Engineer: The target is a bacterial MarR family winged helix-turn-helix transcriptional regulator.

Target sequence: MYKPLLDKIGVTYPQYLALLVLWEHGRVSVKKMGELLYLDSGTLTPMLKRMQEQGLVICERSQEDERVVLVSLTEKGASLRDKA

Starting binder: SSKKEILARAAIALLYMIKKLEKEGSKEAKKLIKFLEPIYRKLFRELLEIEEEEEEEEEEEEQ

Analyst: All structures and changes in binding here are predicted, not measured.

Engineer: What is the net effect of changing the binder's E to D at position 5?

Analyst: No net effect on predicted binding, so the starting design remains the current lead. In the first helix, E5 only grazes target Y13. The shorter aspartate hydrogen-bonds to it and rests against target K3, but these contacts bring no evident advantage.

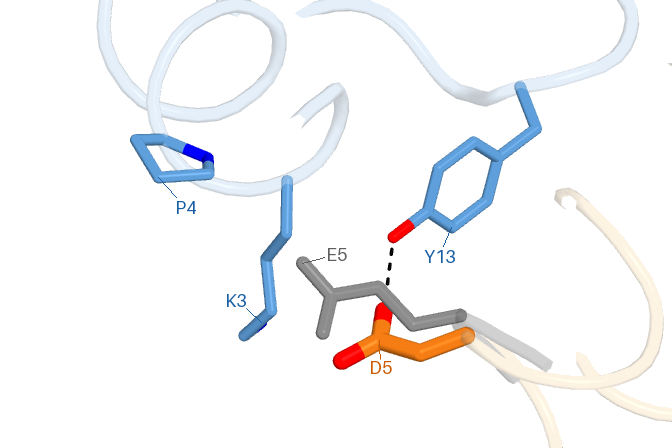
E to D at position 5 near target K3, P4 and Y13, with the old side chain gray, the new one orange and target residues blue. Dashes in these pictures mark polar contacts in a single prediction; the text follows the consensus of the predictions, so the two can differ.

Engineer: Is binding worse or better with R to Q at position 41?

Analyst: Better, as modelled, and this becomes the current lead. Both side chains reach from the second helix to hydrogen-bond with the backbone of target Y38. A neutral amide may be easier to bury than a charge, though the contacts alone don't explain the gain.

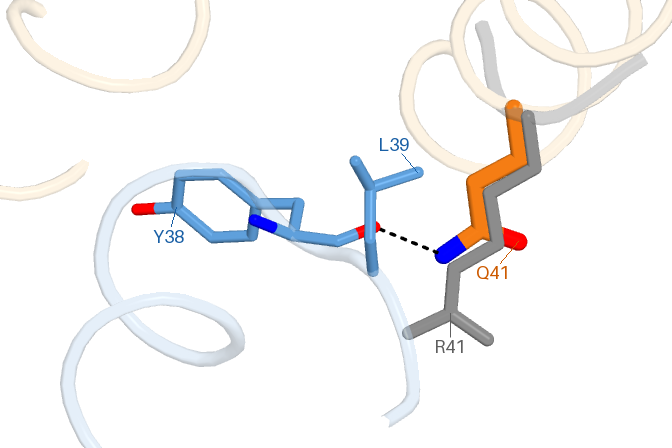
R to Q at position 41, beside target Y38 and L39.

Engineer: Does E to P at position 55 leave binding increased, decreased or unchanged?

Analyst: Unchanged in the prediction, so E55 stays. Proline gives up the glutamate's packing and salt bridge with target R50, suggesting that this pairing, far along the second helix, contributes little.

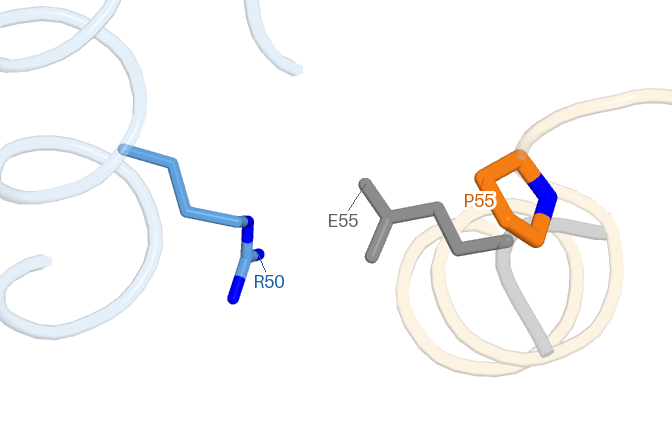
E to P at position 55, with target R50.

Engineer: Does Y to L at position 40 undermine what the current lead does well?

Analyst: Yes, predicted binding is far worse, and Y40 stays. This second-helix tyrosine lies against target L37, Y38 and L39 and hydrogen-bonds to the L37 backbone. With leucine, the binder cannot be placed reliably on the target. The ring, its hydroxyl or both probably help anchor it.

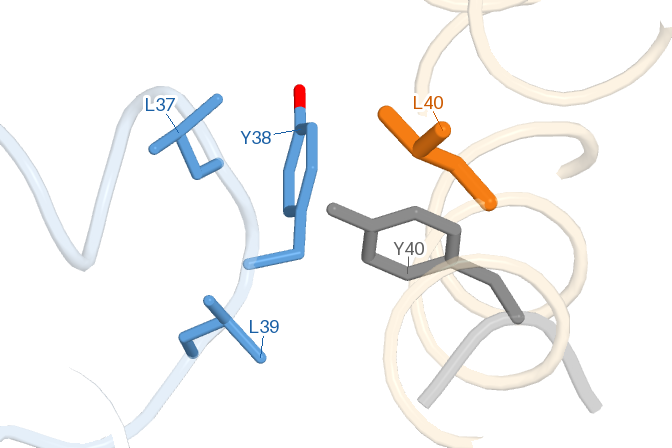
Y to L at position 40, with target L37, Y38 and L39.

Engineer: Rank L to W at position 15 plus R to K at position 45 against the current lead. Which binds more strongly?

Analyst: The candidate is predicted to be stronger, and both mutations carry forward. In the first helix, L15 meets target L37 and Y38. The broader tryptophan also reaches target L17, L20 and V21 and hydrogen-bonds to the L36 backbone, while binder K19 trades its own bond there for packing against target Y38. In the second helix, K45 settles against target T43, which arginine only brushed. Either mutation could be responsible.

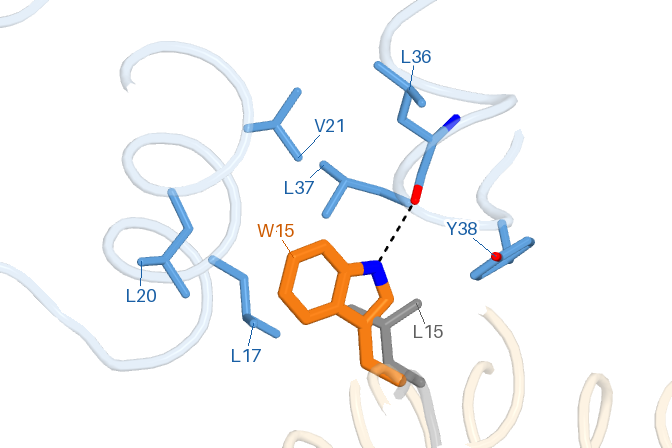
L to W at position 15, among target L17, L20, V21, L36, L37 and Y38.

Engineer: What is the net effect of K to W at position 4 with E to W at position 51?

Analyst: A large net loss in computed binding, so neither is kept. K4 leans on target Y13, whereas W4 finds no lasting partner. W51 touches target T12 as glutamate did, and binder I12 shifts from target Y2 to Y13. Bulky rings may suit these formerly charged sites poorly, but their effects can't be separated.

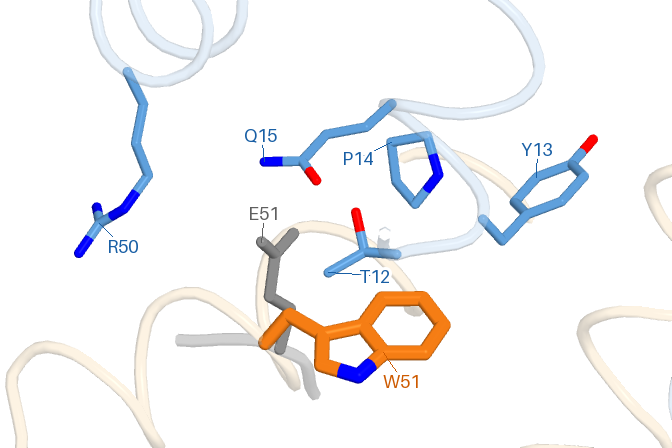
E to W at position 51, near target T12, Y13 and P14.

Engineer: Is binding worse or better with F to Y at position 44 and L to A at position 48?

Analyst: Far worse, by prediction, and both are dropped. In the second helix, F44 sits among target P14, L17, L39, T43 and M47, while L48 covers P14 and M47. Neither replacement reaches M47, and alanine scarcely meets P14. Binder I12 and W15 also lose target L17 and V21, respectively. Adding a hydroxyl to this greasy patch, leaving a gap in it, or both could explain the loss.

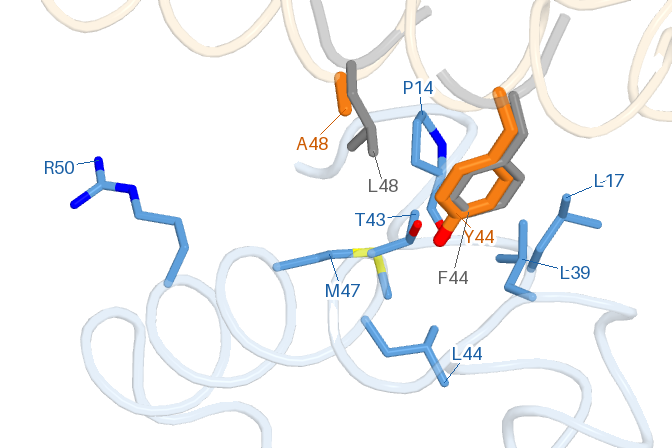
F to Y at position 44 and L to A at position 48, around target P14, L17, L39 and M47.

Engineer: How would you classify K to H at position 4 with I to W at position 12?

Analyst: Predicted binding is greatly decreased, and the current lead stands. Histidine preserves lysine's contact with target Y13. In the first helix, I12 fits against target Y2 and L17, but tryptophan only skims L17. Binder W15, K19 and L48 lose target V21, Y38 and M47, respectively, although binder E51 gains target P14. An oversized W12 may disturb the fit, but H4 could share the blame.

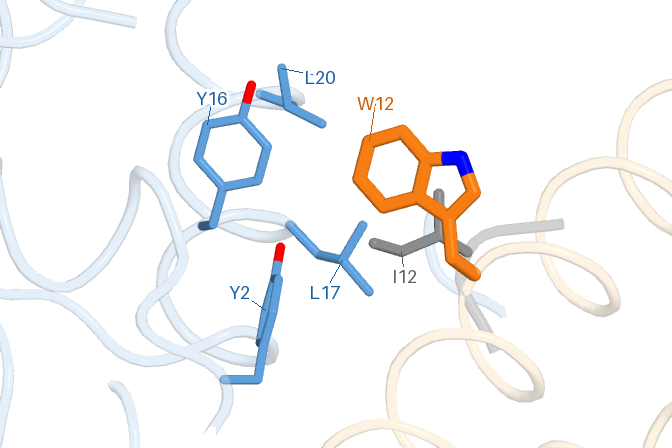
I to W at position 12, with target Y2, Y16, L17 and L20.

Engineer: Does I to M at position 18 with E to V at position 37 undermine the current lead?

Analyst: No, it keeps pace in the prediction, but isn't adopted. These positions, on different helices, touch target Y38 before and after. M18 adds a backbone hydrogen bond to it, while binder K4 comes close to the similarly positive target K3. These changes may cancel or simply be minor.

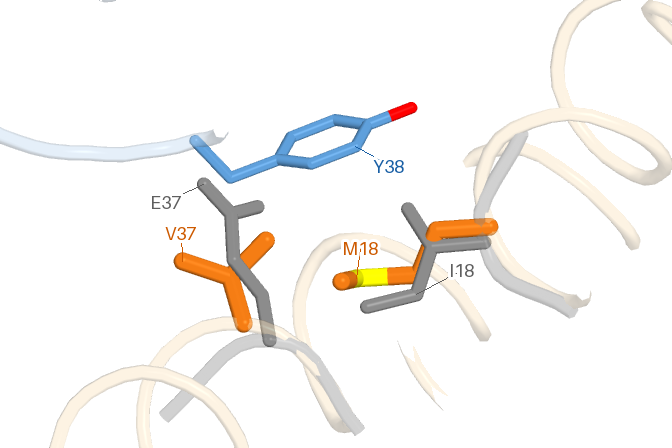
I to M at position 18 and E to V at position 37, beside target Y38.

Engineer: Which binds more strongly, the current lead or a candidate with E to D at position 51?

Analyst: The candidate, as modelled, and it takes over. Aspartate retains the packing against target T12 and adds a hydrogen bond to it, although binder F44 loses target T43. The shorter side chain probably positions its carboxylate better for that threonine.

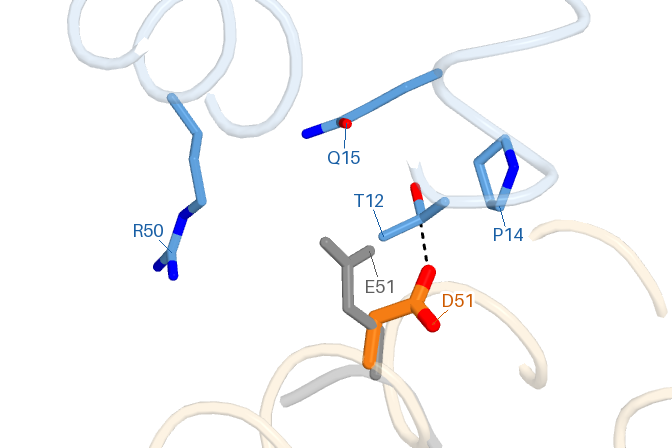
E to D at position 51, near target T12, P14, Q15 and R50.

Engineer: On this background, what is the net effect of E to D at position 5?

Analyst: None is predicted, so E5 stays. Glutamate now already touches target K3. Aspartate keeps that contact and hydrogen-bonds to target Y13, again without apparent benefit.

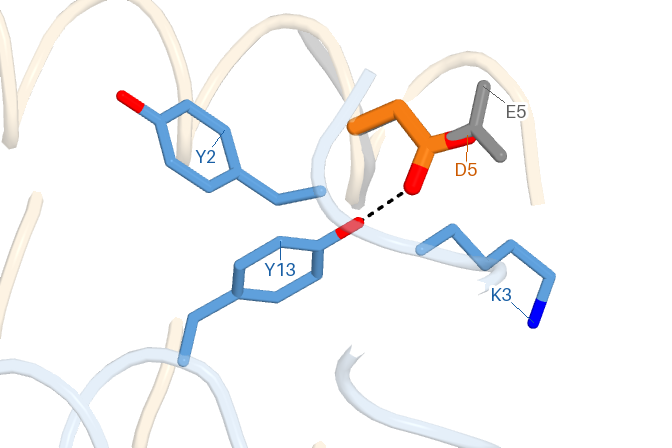
E to D at position 5, with target Y2, K3 and Y13.

Engineer: Is binding worse or better with A to G at both positions 8 and 29?

Analyst: Better, by prediction, and both join the current lead. In the first helix, G8 largely gives up alanine's contact with target Y13. Binder E5 and I12 now pack against that ring, with E5 also hydrogen-bonding to it, while binder K4 loses it and binder Y40 loses target L39. Removing a methyl group may let the ring settle differently. Position 29, in the second helix, has no lasting target contact either way, but could act indirectly.

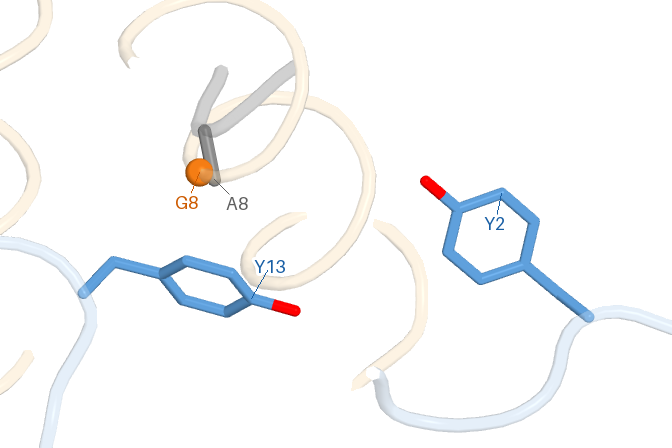
A to G at position 8, near target Y2 and Y13.

Engineer: Classify E to G at position 37 with E to K at position 55: increased, decreased or unchanged?

Analyst: Computed binding is unchanged, and neither is kept. Glycine abandons target Y38, and lysine still touches target R50 but replaces a salt bridge with neighbouring positive charges. Binder K19 swaps its bond to the target L36 backbone for a salt bridge with target E24. That might compensate, though earlier candidates also suggest both positions are tolerant.

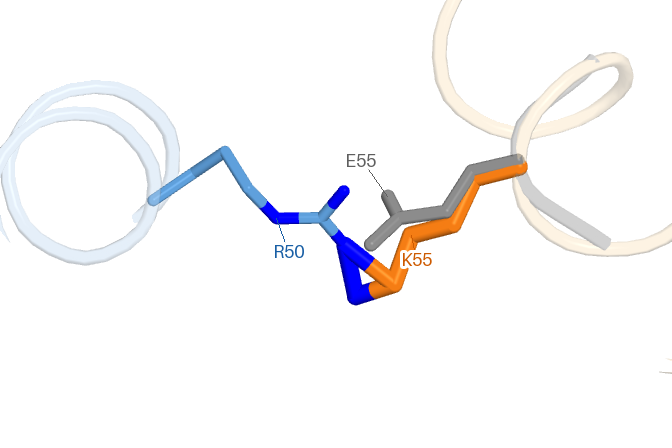
E to K at position 55, beside target R50.

Engineer: Does W to N at position 15 undermine the current lead?

Analyst: No, it is expected to bind about as well, though W15 stays. Asparagine retains target L17 but loses target L20, V21, L37, Y38 and the bond to the L36 backbone. The contacts don't explain why so much packing is dispensable.

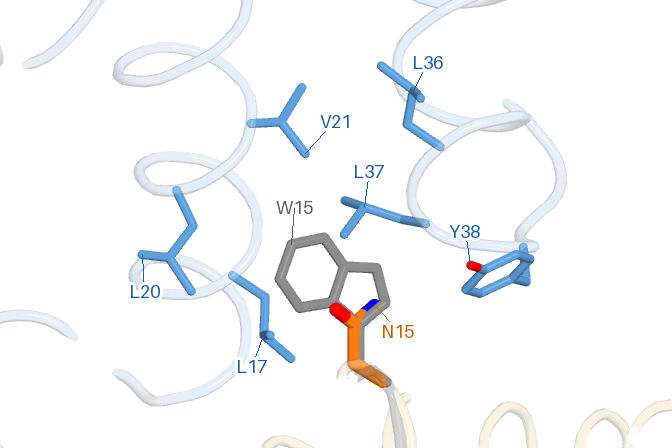
W to N at position 15, among target L17, L20, V21, L36, L37 and Y38.

Engineer: How does W to F at position 15 rank against the current lead?

Analyst: They look equivalent in the prediction, so W15 remains. Phenylalanine holds onto target L17, L37 and Y38, but misses L20 and V21 and has no ring nitrogen to bond with the target L36 backbone. Tryptophan's extra reach appears unnecessary here.

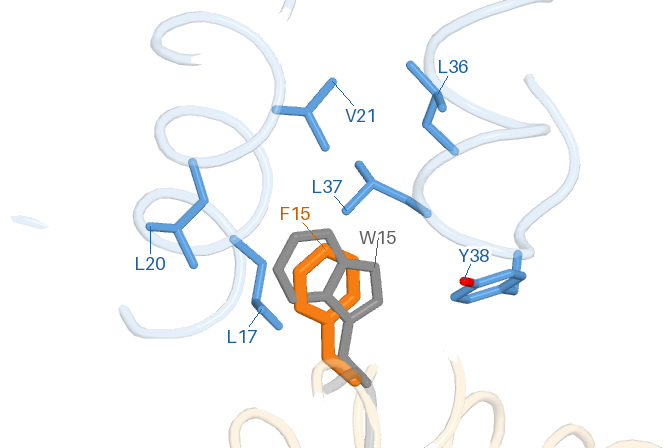
W to F at position 15, among target L17, L20, V21, L36, L37 and Y38.

Engineer: What is the net effect of I to L at position 6?

Analyst: No net effect on modelled binding, and I6 stays. Leucine loses this first-helix residue's contact with target Y2, which seems to matter little.

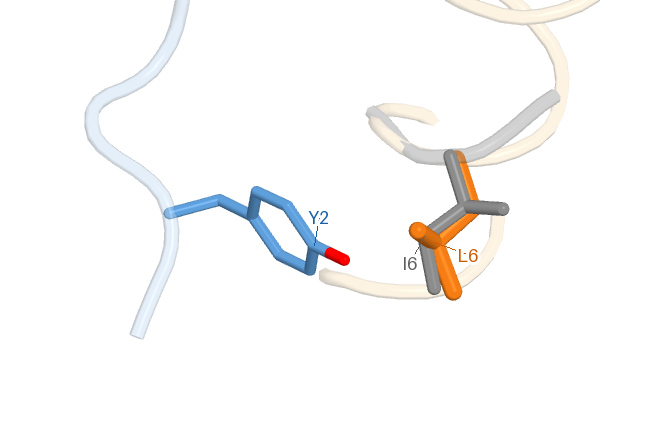
I to L at position 6, with target Y2.

Engineer: Which design is best overall?

Analyst: The one carrying G8, W15, G29, Q41, K45 and D51. It is predicted to bind far better than the start, with a confidently modelled interface.

Final binder: SSKKEILGRAAIALWYMIKKLEKEGSKEGKKLIKFLEPIYQKLFKELLEIDEEEEEEEEEEEQ

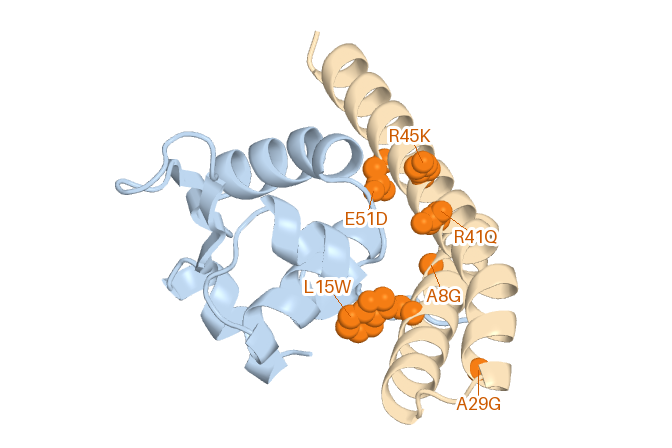
The final complex, with the target pale blue, the binder pale orange and side chains that differ from the start as orange spheres.

Engineer: What does this target want from a binder?

Analyst: The predictions favor a hydrophobic core edged with hydrogen bonds. The clearest preferences are in the binder's second helix: tyrosine over leucine at 40 against target L37 and Y38, neutral glutamine at 41 by the target Y38 backbone, and short, acidic aspartate at 51 for target T12.

Paired mutations suggest keeping nonpolar F44 and L48 over target P14 and M47, moderately sized I12 against target L17, and tiny G8, which came with G29, beside target Y13. W15 and K45 help as a pair, yet position 15 also accepts asparagine or phenylalanine. Binder positions 5, 6, 18, 37 and 55 tolerate the replacements tried.

The predictions argue against leucine at 40, tyrosine at 44 combined with alanine at 48, and tryptophan at 12 or 51 combined with replacing K4.